Side-chain swaps in a minibinder against a MarR family regulator

The target is a MarR family transcriptional regulator from Atopobiaceae.

Target sequence: MRQRDSPFVSSEVTTMEQEGRSLEDMHMLLYRAYHAQTNYLRPRMAQLGLGPGQPKLLAYLAVHGISTQHEMAAFFEVDDAAISRMLDLLRQAGLVRTTRGQDRRTKTVELTATGHGALAAWDSVCDNVQDVMLAGLSAEERATLAALLERVHENLATASAPAAPSHPAAPSHLATAPHGNPQGGAR

Starting binder sequence: PSKKEQIVSMFEEMSESNFRRGKLTEKVLESLFEYALNLGKDLENYDELKKEMEKIRKKFFEKIKAQ

Predicted complex (target, then binder):
Amino acid sequence: MRQRDSPFVSSEVTTMEQEGRSLEDMHMLLYRAYHAQTNYLRPRMAQLGLGPGQPKLLAYLAVHGISTQHEMAAFFEVDDAAISRMLDLLRQAGLVRTTRGQDRRTKTVELTATGHGALAAWDSVCDNVQDVMLAGLSAEERATLAALLERVHENLATASAPAAPSHPAAPSHLATAPHGNPQGGAR
Amino acid sequence: PSKKEQIVSMFEEMSESNFRRGKLTEKVLESLFEYALNLGKDLENYDELKKEMEKIRKKFFEKIKAQ
Repeated sequence: MRQRDSPFVSSEVTTMEQEGRSLEDMHMLLYRAYHAQTNYLRPRMAQLGLGPGQPKLLAYLAVHGISTQHEMAAFFEVDDAAISRMLDLLRQAGLVRTTRGQDRRTKTVELTATGHGALAAWDSVCDNVQDVMLAGLSAEERATLAALLERVHENLATASAPAAPSHPAAPSHLATAPHGNPQGGAR
Repeated sequence: PSKKEQIVSMFEEMSESNFRRGKLTEKVLESLFEYALNLGKDLENYDELKKEMEKIRKKFFEKIKAQ
């Protein structure tokens, strides 16, 4: 050992890491774990010919069946143009097909047989990453980790929910109709 | 490894993983087979890919039946 390698800085950093890891690093632990999972999945997604965000679109269609682009945009909380661009990539790859309705405003989307296969392949990749990232954890540890992650998610979701309206002075920007839709054309 | 070898390895590994987890049905096996072939549809050695894939599919089909 050589305490003299930058001993003052090294010693100070080591002490802070030990003291802070259990408390200060939690949000960074979560970030680093998520990033590591993403880095593991990225090349495997590319080997499947899938780009970011595409697996969730395939999964949506497997669960909900034939859907409109507008329904998908609403579900994923993105605009119609963004969904349309992502679906065009899937259509070019043969994973979905789209059909325009009579009124030309309605486009429906469904998985092809190849699209079902792509989703099955992605599910296999997801199963594999779970084995890798949970390696060495007992069944009890895995159950506990899942429960704790659910609690963390619920805590953050609760904290981010809109406050019950304290009174119109609070946020914002709402100012309107008794019915919850501010559309009042009164503005 | 060549593109063909990558696709064959992917199909075999996914099929084995699903089999060990009790999740490999004939339908899942067929879906993976069709998807993996589609990844190689433009390869010059597509016929070789298909032959190798068919051997693997037959192997797992027999493993499913032996359960």

Every structure and outcome here is a computed prediction, and none has been tested in the laboratory.

What happens with K23N, which replaces a binder loop lysine that forms a salt bridge with the target's Asp127? The variant underperforms the starting design in silico, and the model can no longer place it on the target with confidence. Losing the positive charge beside Asp127 is a plausible cause, though there are no reliable contacts to confirm it. The starting design remains the current lead.

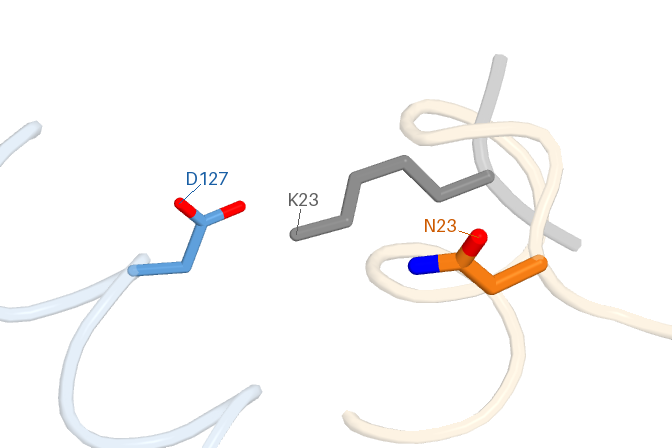
K23N beside the target's Asp127, with the old side chain in gray, the new one in orange and target residues in blue. Only one of the repeated predictions is pictured each time, with dashes for its possible hydrogen bonds; the discussion ignores those that don't recur across predictions.

In the binder's second helix, Tyr35 rests against the target's Leu48, Gly117, Ala118 and Ala121 and hydrogen bonds to the Leu48 backbone. What does Y35F do? Predicted affinity rises, and the swap is kept. Phe35 has the same packing partners without the hydrogen bond, which suggests that this largely nonpolar patch suits a plain ring better than one bearing a hydroxyl.

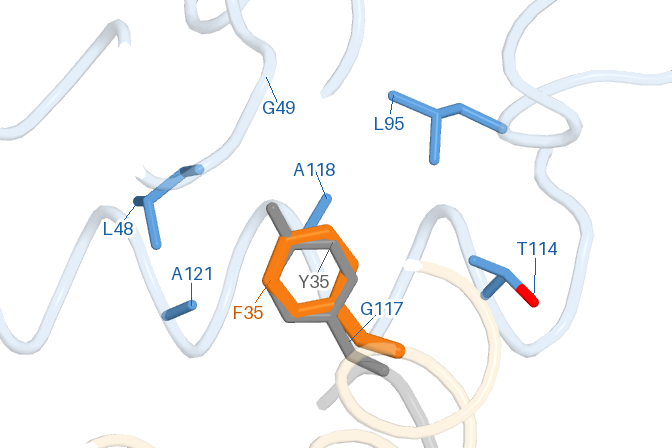
Y35F among the target's Leu48, Leu95, Thr114, Gly117, Ala118 and Ala121.

How does F35L fare, putting a leucine where the binder's ring meets the target's Leu48, Gly117, Ala118 and Ala121? By the model, it is less likely to bind than the current lead. Leu35 touches only Gly117 and Ala118, so it is probably too small to span the patch. Phe35 stays.

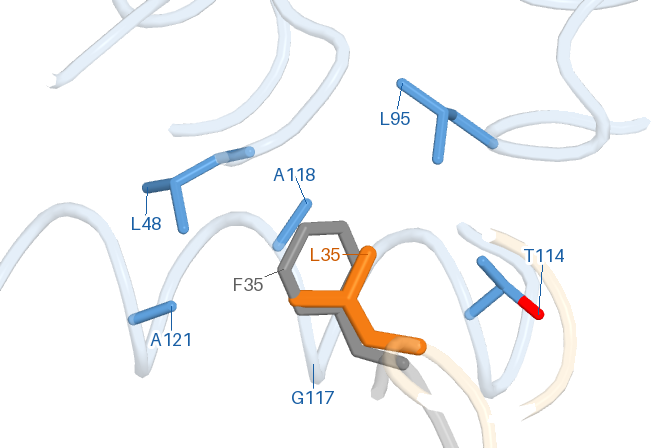
F35L with the target's Leu48, Gly117, Ala118 and Ala121.

The binder's Met14, in the first helix, lies against the target's Ala121 and Ser124, while its Lys23 pairs with the target's Asp127. What comes of M14F and K23R together? Predicted affinity is much higher, and both swaps enter the current lead. Phe14 keeps the methionine's partners and adds the target's Leu48, while Arg23 preserves the salt bridge. The binder's Asn18 also gains a hydrogen bond to the backbone of target Ala120, and its Arg21 a salt bridge to Asp127. Broader packing and better charge pairing may both contribute, but this round cannot separate them.

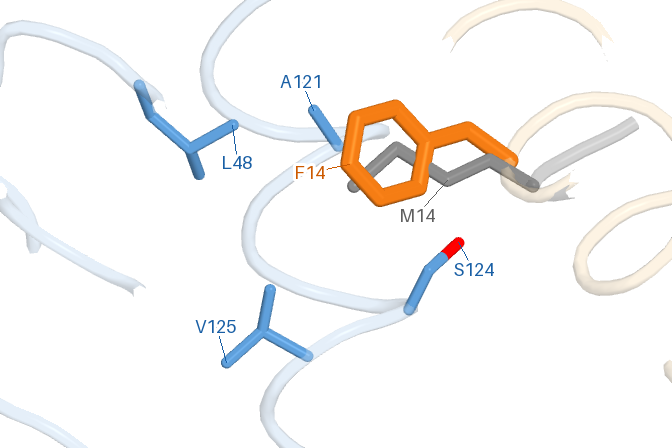
M14F near the target's Leu48, Ala121, Ser124 and Val125.

What about A36M, at a position in the binder's second helix that has no lasting contact with the target? The swap is predicted to be beneficial and is carried forward. Met36 only grazes the target's Ala121. Elsewhere, binder Met10 now meets target Gln47, binder Ser31 hydrogen bonds to the backbone of target Ala113, and binder Asn38 leaves target Thr114. The direct contact explains little, so the larger side chain may act by adjusting how the helices sit.

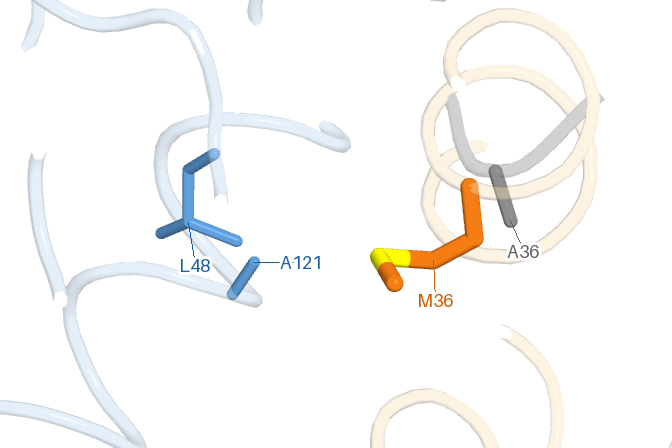
A36M with the target's Leu48 and Ala121.

Asn18, in the binder's first helix, hydrogen bonds to the target's Ser124 and Ala120 backbone, and Leu32, in its second, covers the target's Ala120 and Ala121. How do N18Q and L32Y fare together? Predicted affinity falls sharply, and neither is kept. Gln18 bonds to target Ser124 and Asp127, while Tyr32 retains the packing and bonds to Ser124 and the Ala120 backbone. However, the binder's Phe14, Ser17 and Ser31 lose hydrogen bonds to the target. The bulkier pair may displace its neighbours, though neither swap can be singled out.

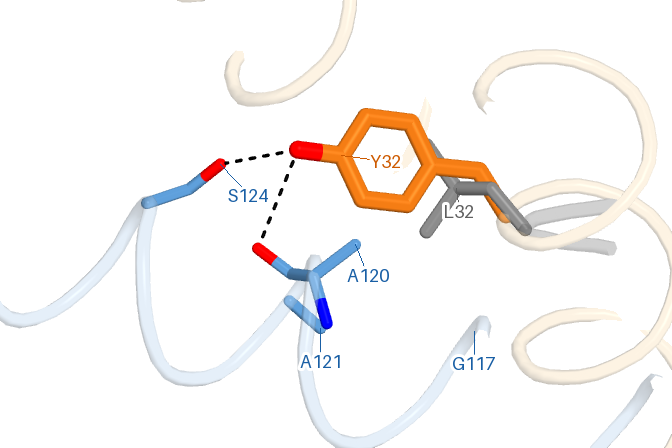
L32Y beside the target's Gly117, Ala120, Ala121 and Ser124.

Ser31, in the binder's second helix, bonds to the backbone of the target's Ala113 and touches its His116. What follows when S31A removes the hydroxyl? The swap is predicted to be neutral, and the current lead stands. Ala31 still touches His116, so the lost hydrogen bond appears to be worth little.

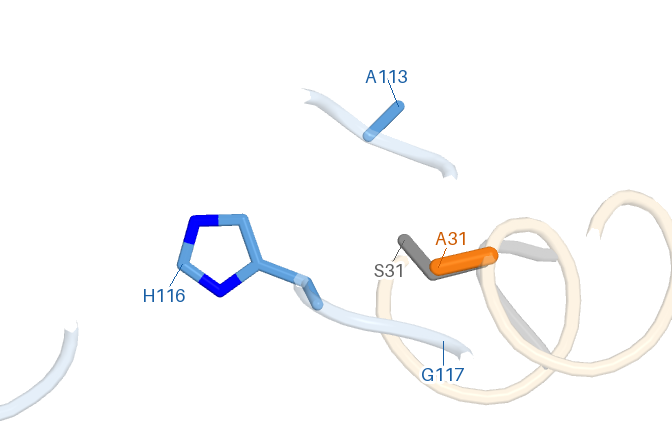
S31A near the target's Ala113, His116 and Gly117.

What is the effect of L39R, which puts a charge on the binder's second helix where leucine leans on the target's Leu48? Predicted affinity is about the same, so Leu39 stays. Arg39 maintains the Leu48 contact and hydrogen bonds to the backbone of target Gln47. The target's Ser124 gains a bond with binder Ser17 and loses those with binder Phe14 and Asn18. Arginine's long hydrocarbon stem probably stands in for leucine, with the polar changes roughly cancelling.

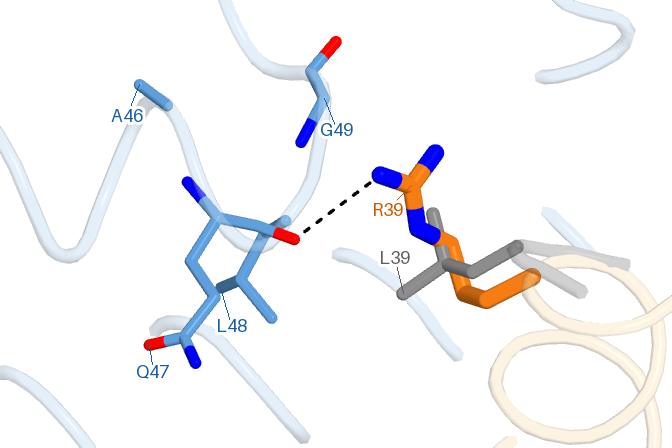
L39R alongside the target's Ala46, Gln47, Leu48 and Gly49.

The binder's Arg23 forms a salt bridge with the target's Asp127. Does returning to lysine, with R23K, make a difference? The variant underperforms in silico, and Arg23 is retained. Lys23 makes only glancing contact with Asp127, and the binder's Ser17 loses its hydrogen bond to that residue. Since the charge is unchanged, arginine's longer reach and broad guanidinium group are the likely advantage.

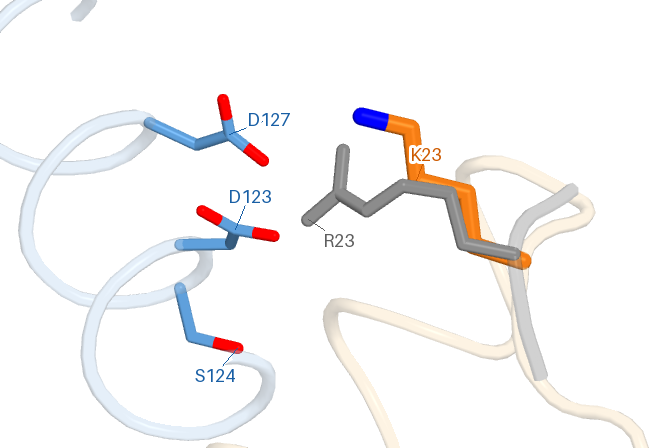
R23K with the target's Asp123, Ser124 and Asp127.

In the current lead, Phe35 contacts the target's Leu48, Leu95, Thr114, Gly117, Ala118 and Ala121. How does F35I compare? It is predicted to be strongly deleterious and is dropped. Ile35 holds on to just Thr114, Gly117 and Ala118, and the binder's Leu39 also parts from Leu48. Like leucine, isoleucine seems unable to cover the ring's footprint, and its branch close to the backbone may fit the helix and the patch less well still.

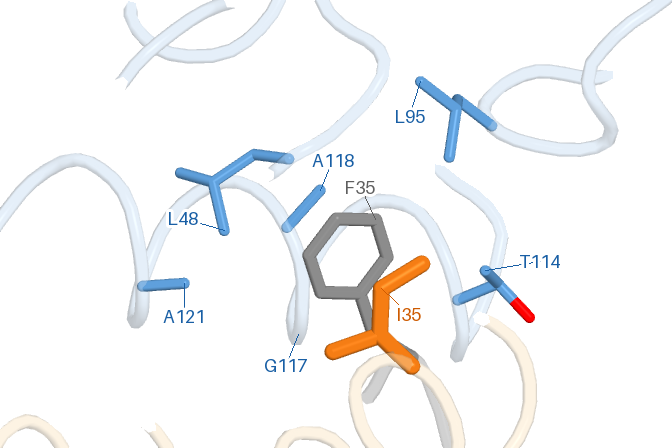
F35I among the target's Leu48, Leu95, Thr114, Gly117, Ala118 and Ala121.

What if S31A is combined with L32A, where the binder's serine meets the target's Ala113 and His116 and its leucine meets the target's Ala120 and Ala121? The model makes this variant far less likely to bind, and it is set aside. Ala31 merely brushes target Ala113 and Gly117, and Ala32 scarcely reaches Gly117. The binder's Phe14 picks up target Ala120 but loses Leu48, Val125 and its backbone bond to Ser124. Because S31A alone is neutral, the missing leucine is the probable cause.

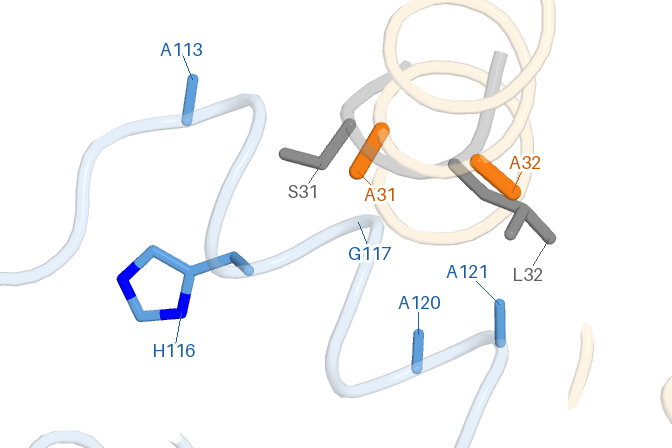
S31A and L32A facing the target's Ala113, His116, Gly117, Ala120 and Ala121.

In the binder's first helix, Phe11 has no consistent target contact, whereas Phe14 sits against the target's Leu48, Ala121, Ser124 and Val125, with a backbone hydrogen bond to Ser124. What do F11L and F14R do? Predicted affinity is much lower, so both phenylalanines stay. Leu11 likewise makes no lasting contact. Arg14 touches Ala121 and Val125 and bonds to Ser124 but misses Leu48, and the binder's Ser17, Asn18 and Ser31 lose hydrogen bonds. A charge on this nonpolar surface is probably costly, although F11L could also disturb the binder's own packing.

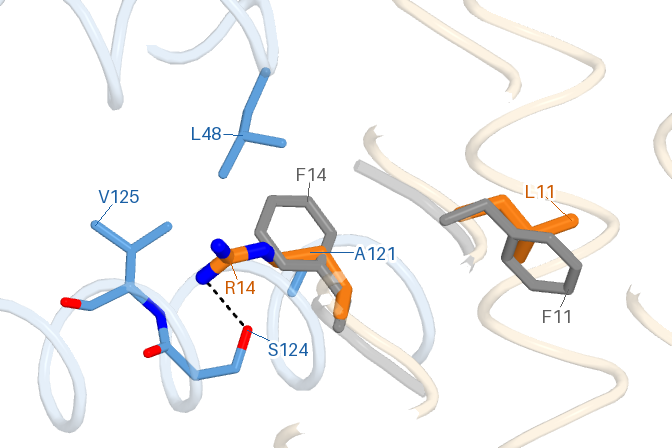
F14R and F11L with the target's Leu48, Ala121, Ser124 and Val125.

How does the design respond to R21K, at an arginine in the binder's first helix that forms salt bridges with the target's Asp127 and Asp131? Predicted affinity holds about level, and the current lead keeps Arg21. Lys21 lies against Asp127 without the salt bridges. They seem to add little, perhaps because water competes for these charges.

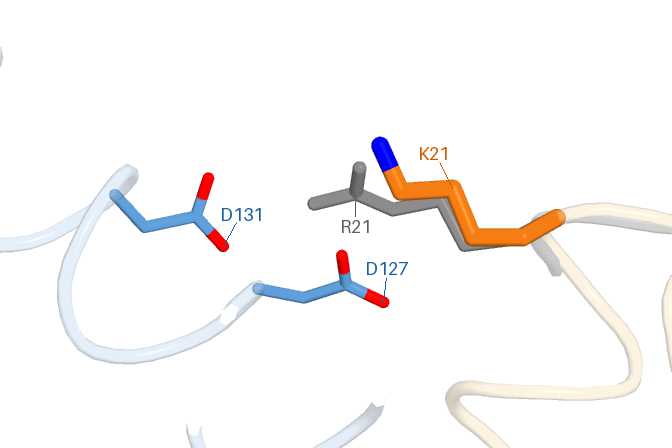
R21K beside the target's Asp127 and Asp131.

The binder's Arg21 pairs with the target's Asp127 and Asp131, and its Ser31 contacts the target's Ala113 and His116. What results from R21Q with S31H? The variant performs on a par with the current lead in silico and is not adopted. Gln21 rests on Asp127, and His31 on Ala113 and His116. Binder Arg23 gains a salt bridge to target Asp123, while binder Ser17 replaces Phe14 and Asn18 in bonding to target Ser124. Both swapped positions look tolerant, though opposing effects could be cancelling.

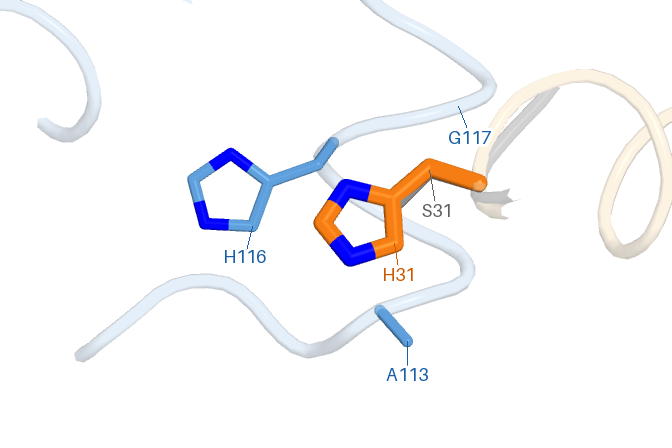
S31H near the target's Ala113, His116 and Gly117.

What happens when R21Q comes with F35Y, altering the binder's arginine at target Asp127 and Asp131 and its ring on the patch around target Leu48 and Ala118? Predicted affinity falls, leaving the current lead in place. Gln21 hardly meets Asp127, while Tyr35 keeps all the ring's partners and bonds to the Leu48 backbone. Tyrosine is the likelier cause, since it also trails phenylalanine in the second round and R21Q is tolerated alongside S31H. Taking its hydroxyl out of water may cost more than the bond repays.

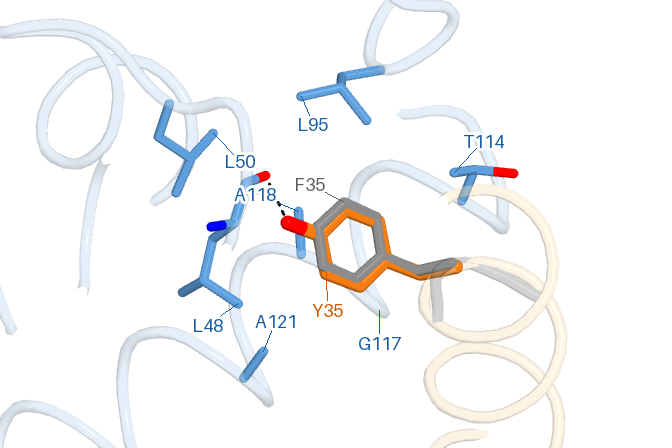
F35Y among the target's Leu48, Leu50, Leu95, Thr114, Gly117, Ala118 and Ala121.

How does F14V fare, placing a valine where the binder's ring meets the target's Leu48, Ala121, Ser124 and Val125? The swap is predicted to be deleterious and is not kept. Val14 reaches only Ala121 and Ser124. Binder Ser17 moves its hydrogen bond from target Asp127 to Ser124, binder Asn18 loses its bond to Ser124, and binder Leu32 picks up target Gly117. Valine is nonpolar but apparently too short to stretch from Leu48 to Val125.

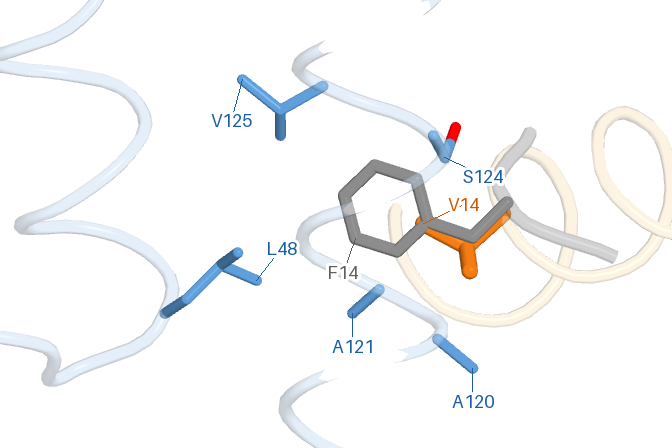
F14V with the target's Leu48, Ala120, Ala121, Ser124 and Val125.

The best design overall carries M14F, K23R, Y35F and A36M. It far outperforms the starting design in silico, and its interface is modelled with confidence.

Final binder sequence: PSKKEQIVSMFEEFSESNFRRGRLTEKVLESLFEFMLNLGKDLENYDELKKEMEKIRKKFFEKIKAQ

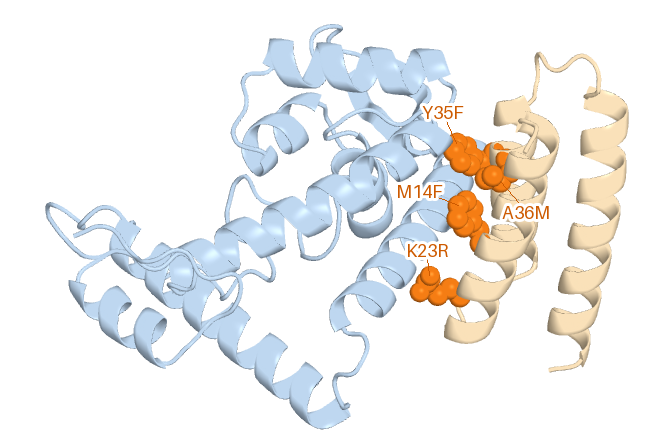
The whole final complex, with the target in pale blue, the binder in pale orange and the side chains that differ from the start as orange spheres.

The predictions favor a binder that covers the target's nonpolar surface around Leu48, Gly117, Ala118, Ala120, Ala121 and Val125. Binder positions 14 and 35 carry much of this interface, and phenylalanine is the best residue tried at each, probably because a broad ring can lie close over small side chains and still reach the target's Leu48. In support, the model prefers leucine at binder position 32 and methionine over alanine at 36. At position 23 it favors arginine, facing the target's Asp127. The binder's Ser17 and Asn18 supply hydrogen bonds nearby, though neither is varied alone, while positions 21, 31 and 39 accept other side chains with little predicted change.

The predictions argue against smaller aliphatic residues at binder positions 14 and 35, a hydroxyl on the ring at 35, and shorter side chains at 23. With less certainty, because those swaps come in pairs, they also disfavor a charge at 14 and either alanine or tyrosine at 32. Added hydrogen bonds are a poor guide to predicted affinity on this target, where the fit of the nonpolar side chains appears to count for more.